# A nanobody against YbaQ, side chain by side chain

How does a binder grip a patch where oily and charged groups sit side by side? Our target, the HTH-type transcriptional regulator YbaQ from Sulfurospirillum diekertiae, presents leucines, a proline, a valine and a phenylalanine among lysines, an arginine and a glutamate. Covering the first set releases water, while burying the second without a partner costs energy.

All structures here are computed, and every effect on binding is a model's judgment of the interface, not a measurement.

The target: MKMMHREPTHPGVFLEEDYFKPLGLTHEEAAKLLGIDISMLEALLQKELRVSQELAMRLERVFKTEWEFWVNAQRAYDVWRQNQINTNTKV

The starting nanobody: QVQLVESGGGVVQPGRSLRLSCAASGSLSNILLMGWYRQAPGKQRELVASIRYDGSYTNYADSVKGRFTISRDNSKNTMYLQMNSLKPEDTAVYYCYALKIIENPLGLLGLEDYWGQGTQVTVSS

Numbering runs sequentially along each chain, with no antibody scheme. Each variant is built on and compared with the incumbent, the best design so far.

## Tyr57 to Phe, Asn104 to Asp

The binder's Tyr57, in CDR2, lies against target Leu23 and Gly24 and hydrogen-bonds to the Lys21 backbone. Its Asn104, in CDR3, grazes target Arg61. The calculation sees essentially no change, so the incumbent stays. Phe57 keeps the packing without the hydrogen bond, and Asp104 finds no lasting partner.

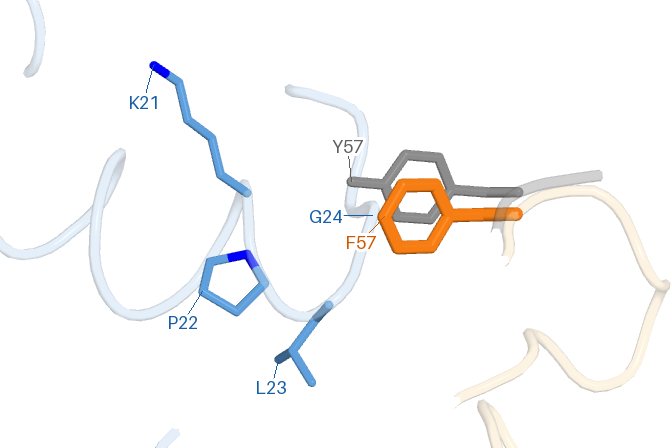
Tyr57 to Phe beside Lys21, Pro22, Leu23 and Gly24, with the old side chain gray, the new one orange and target residues blue. These views use one predicted model apiece and draw its polar contacts as dashes; the description keeps to bonds found in a majority of the models.

## Leu108 to Phe, Leu109 to Asp

In CDR3, Leu108 leans on target Arg61, while Leu109 covers target Leu33 and hydrogen-bonds to Arg61 through its backbone. This variant is predicted to bind worse, and the model cannot place it reliably. A carboxylate may suit Leu33 poorly, though either substitution could be responsible.

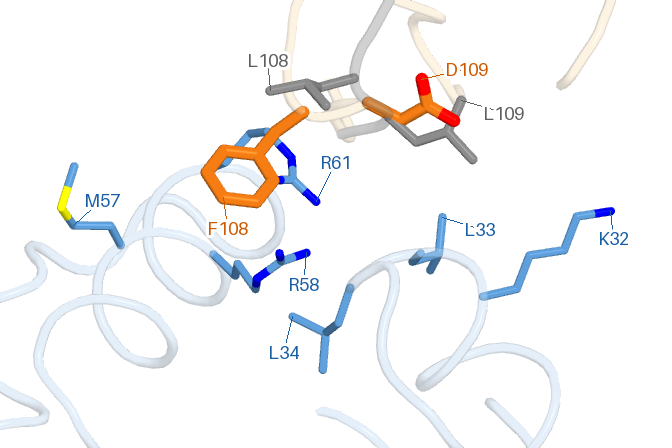
Leu108 to Phe and Leu109 to Asp, overlaid on the earlier pose, near target Lys32, Leu33 and Arg61.

## Leu109 to Trp

Now the binder's Leu109, over target Leu33, changes alone. The calculation disfavors it, and no dependable pose emerges. Tryptophan is hydrophobic too, so size or shape probably matters here.

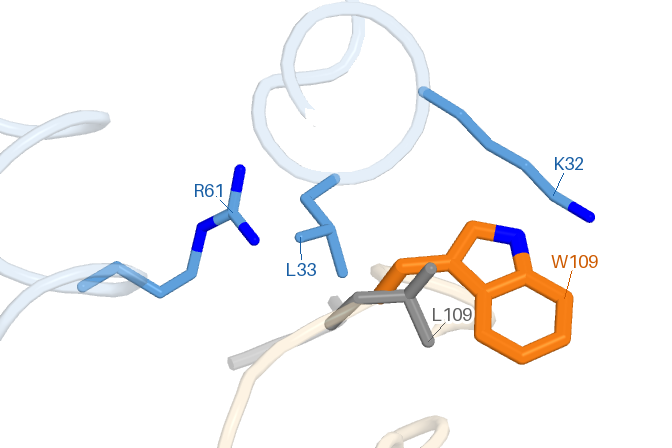
Leu109 to Trp near target Lys32, Leu33 and Arg61.

## Arg52 to His, Leu108 to Glu

Arg52, in CDR2, forms a salt bridge with target Glu29 and a hydrogen bond to the Gly24 backbone. Leu108 rests on target Arg61. Predicted binding is weaker, with an uncertain pose. Short, mostly neutral histidine is unlikely to replace arginine's interactions, but the two substitutions cannot be separated.

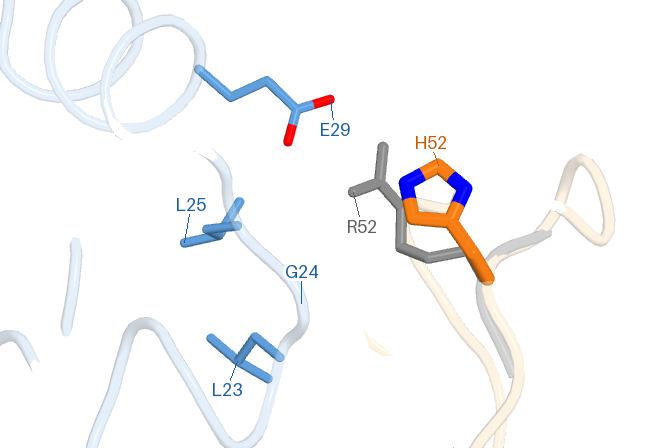
Arg52 to His, overlaid on the earlier pose, near target Gly24 and Glu29.

## Tyr57 to Leu, Leu108 to Ser

These replace the binder's ring over target Leu23 and Gly24 and its leucine against Arg61. The pair is disfavored by the calculation, which settles on no clear arrangement. Lost nonpolar surface at either position could explain that.

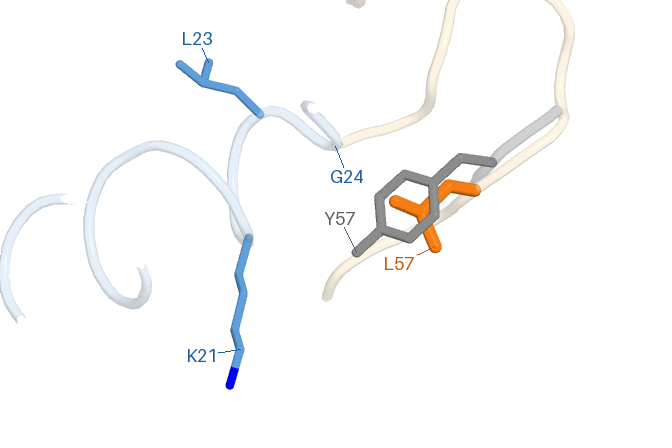
Tyr57 to Leu near target Lys21, Leu23 and Gly24.

## Asn59 to Leu, Gly110 to Ser

Asn59, in CDR2, only brushes target Lys21 and Pro22, as Gly110, in CDR3, does Arg61 and Val62. The variant is predicted to bind more tightly and becomes the incumbent. Leu59 now sits against Pro22, and Ser110 against Arg61. Both plausibly firm up loose contacts, so they share the credit.

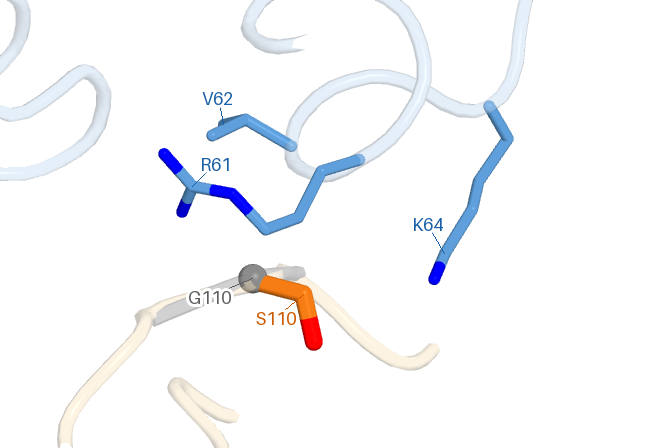
Gly110 to Ser near target Arg61, Val62 and Lys64.

## Tyr57 to His, Leu59 to Arg

The incumbent's Tyr57 contacts target Gly24 and bonds to the Lys21 backbone, while Leu59 covers Pro22. Predicted binding is about level, and neither substitution is kept. His57 retains only Gly24. Arg59 still meets Pro22, perhaps using its hydrocarbon stem.

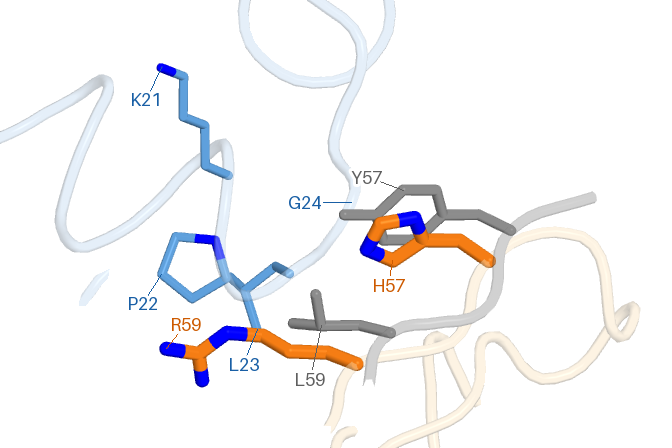
Tyr57 to His and Leu59 to Arg along target Lys21 through Gly24.

## Leu108 to Gly

This removes the binder side chain lying against target Arg61. The variant is predicted to bind far worse, and its position becomes uncertain. Leucine probably covers arginine's nonpolar stem, and glycine may also loosen the loop. A need for leucine's shape would fit the earlier Phe, Glu and Ser variants too.

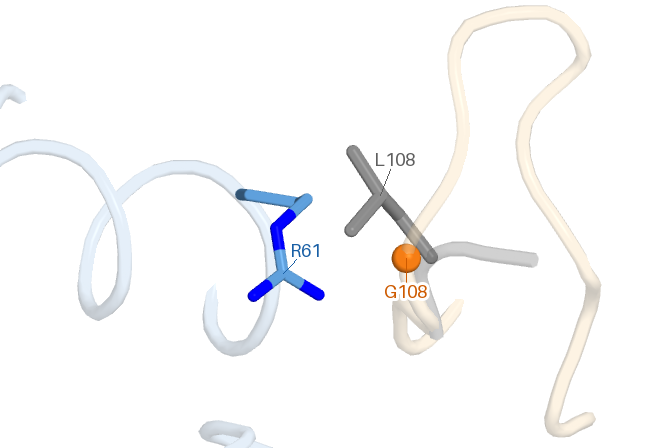
Leu108 to Gly beside target Arg61.

## Tyr57 to Phe

We return to the binder's tyrosine, with its Gly24 contact and hydrogen bond to target Lys21. The calculation favors the substitution, giving a new incumbent. Phe57 gives up the bond but reaches target Leu23 as well as Gly24, suggesting that ring packing matters more. The earlier tie involved a different background and Asp104, either of which might have masked a gain.

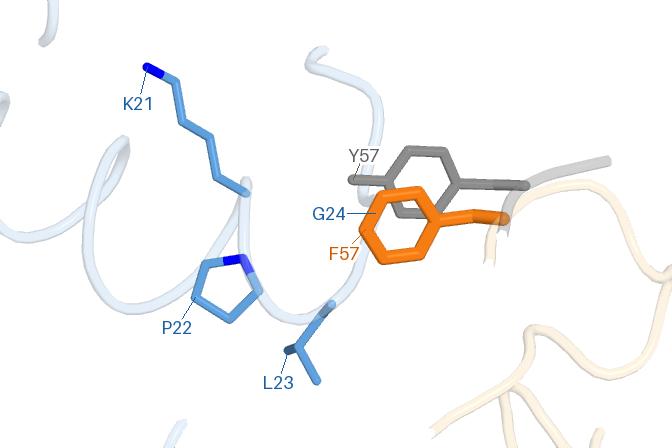
Tyr57 to Phe along target Lys21 through Gly24.

## Leu59 to Ile

The binder's Leu59 sits against target Pro22. Its isomer is predicted to bind more weakly. Ile59 hardly reaches the proline, possibly because it branches nearer the backbone, whereas leucine and arginine carry their bulk farther out.

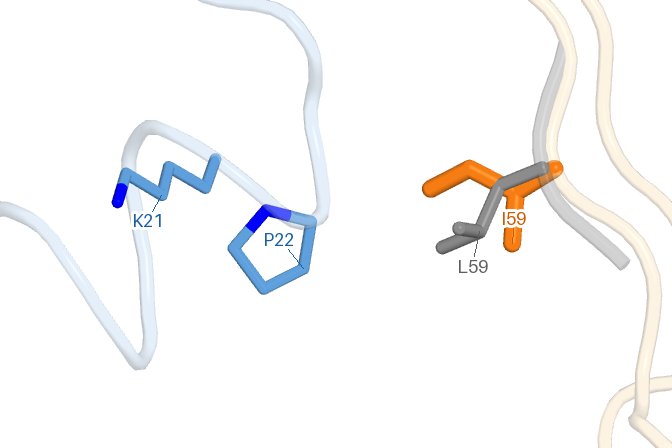
Leu59 to Ile near target Lys21 and Pro22.

## Ser50 to Trp

Ser50, in CDR2, just skims target Pro22. Tryptophan is strongly disfavored by the calculation, leaving no trustworthy pose. There is probably too little room for an indole.

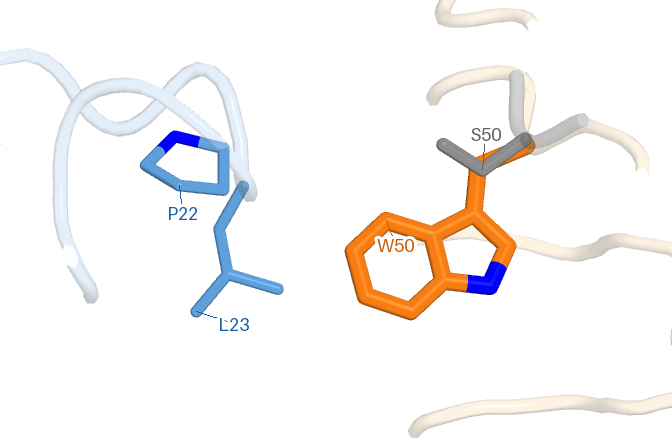
Ser50 to Trp near target Pro22 and Leu23.

## Leu32 to Glu, Leu111 to Phe

Leu32, in CDR1, touches target Leu25, while Leu111, in CDR3, nestles among target Leu33, Val62 and Phe63. Predicted binding is much worse, and the model cannot dock the variant with confidence. A charge against leucine, a crowded ring, or both could be responsible.

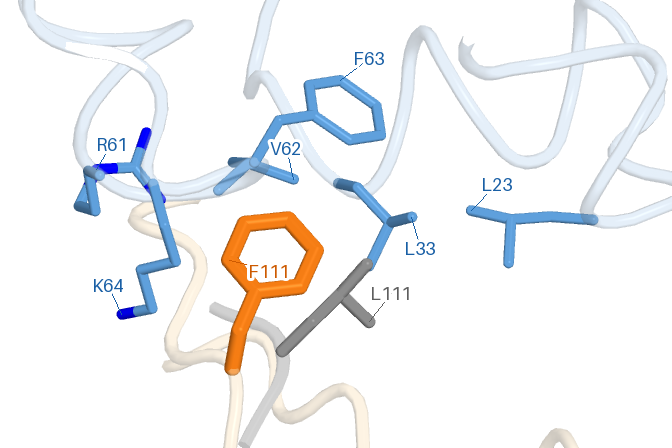
Leu111 to Phe, overlaid on the earlier pose, near target Leu33, Val62 and Phe63.

## Asp54 to Glu

Asp54, in CDR2, has no persistent contact with the target. The calculation is indifferent, and the incumbent stands. Glu54 also stays clear, and although the binder's Phe57 picks up target Pro22, no advantage follows.

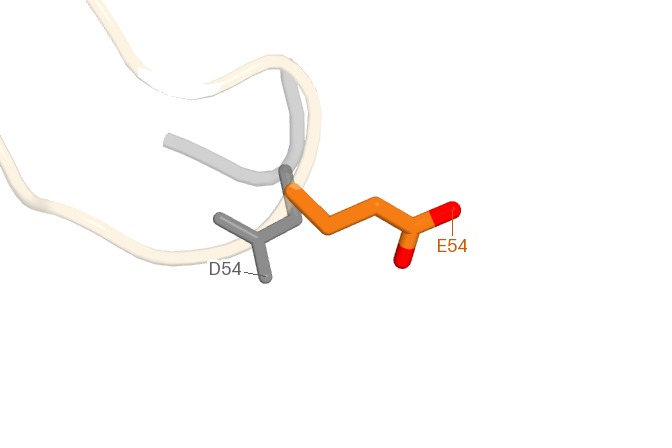
Asp54 to Glu, with no target residue close enough to draw.

## Ile101 to Leu

Ile101, in CDR3, presses against target Leu33. Leucine here is predicted to bind far more weakly, with no reliable pose. Since the two are isomers, isoleucine's branching presumably matters, for the contact or for the loop's shape.

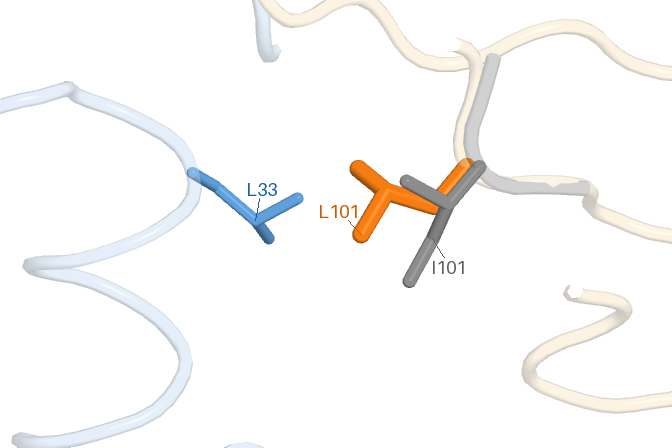
Ile101 to Leu, overlaid on the earlier pose, beside target Leu33.

## Leu111 to Met

The binder's Leu111, among target Leu33, Val62 and Phe63, now changes alone. The calculation disfavors methionine. It keeps Val62 and Phe63 and gains a backbone hydrogen bond to target Lys64, but loses Leu33. Branched leucine seems to span this cluster best.

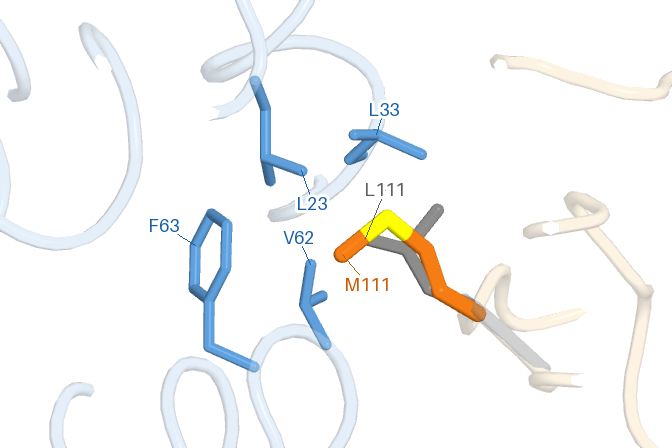
Leu111 to Met near target Leu23, Leu33, Val62 and Phe63.

## Phe57 to Tyr, Ser110 to Gly

The binder's Phe57 covers target Leu23 and Gly24, and its Ser110 meets Arg61. Reverting both is predicted to weaken binding. Tyr57 regains its Lys21 bond but loses Leu23, and Gly110 merely grazes Arg61 and Val62. This agrees with the preference for phenylalanine, leaving serine's own contribution unresolved.

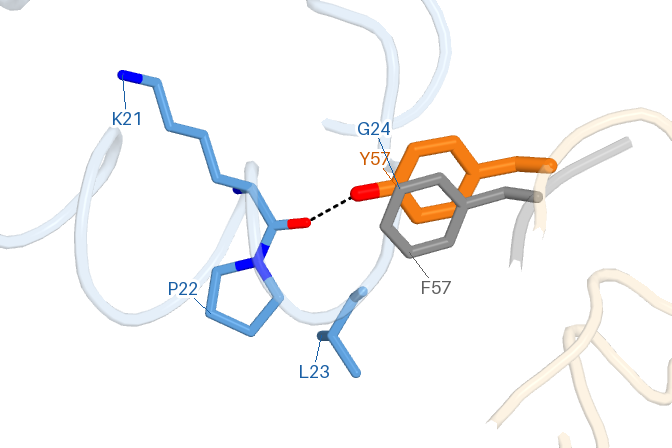
Phe57 to Tyr along target Lys21 through Gly24.

## Leu28 to Ile

Leu28, in CDR1, makes no consistent contact with the target. The variant is predicted to bind better and becomes the incumbent. Ile28 makes none either, so its contacts do not explain the gain.

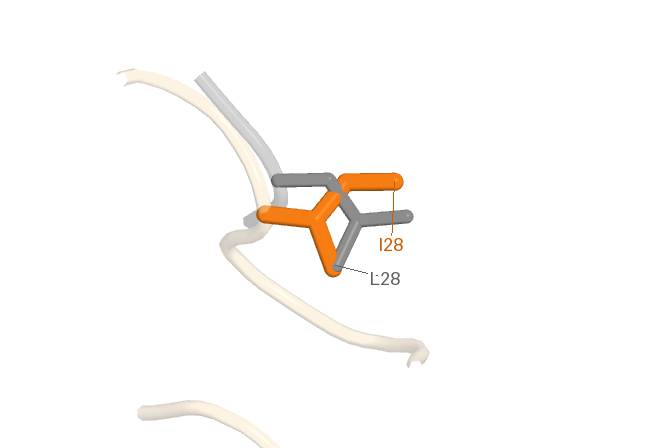
Leu28 to Ile, with no target residue close enough to draw.

## The resulting design

This incumbent is the overall best, carrying Leu28 to Ile, Tyr57 to Phe, Asn59 to Leu and Gly110 to Ser. It is predicted to bind far better than the start, although confidence in the modelled interface is only moderate.

Its sequence: QVQLVESGGGVVQPGRSLRLSCAASGSISNILLMGWYRQAPGKQRELVASIRYDGSFTLYADSVKGRFTISRDNSKNTMYLQMNSLKPEDTAVYYCYALKIIENPLGLLSLEDYWGQGTQVTVSS

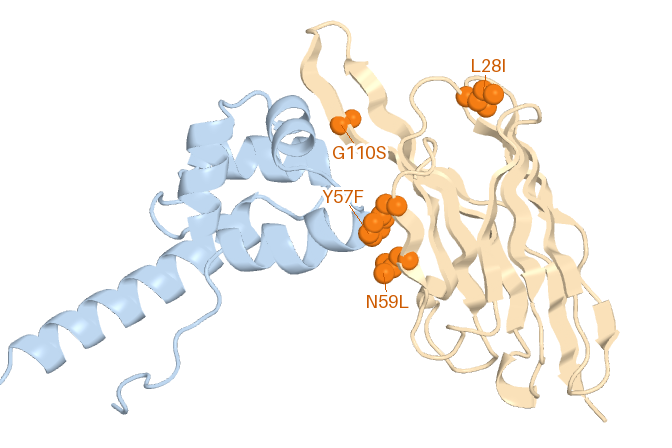
The final complex, target pale blue and binder pale orange, with side chains that differ from the start as orange spheres.

## What this target wants

The predictions favor closely fitted nonpolar side chains over two areas. Along target Pro22 to Leu25, they favor the binder's Phe57 ring and the reach of Leu59, with binder Leu32, Leu33 and Leu99 completing the cover. Around target Leu33 and Arg61 to Phe63, they favor branched aliphatics: Ile101, Leu108, Leu109 and Leu111, accompanied by Ser110.

In the final model, salt bridges join binder Arg52 to target Glu29 and binder Glu112 to target Lys64, though neither is tested alone.

The calculations argue against tryptophan at binder positions 50 and 109, stripping the side chain from 108, and even conservative swaps such as Ile59, Leu101 or Met111. At this site, they appear to reward shape as well as hydrophobicity.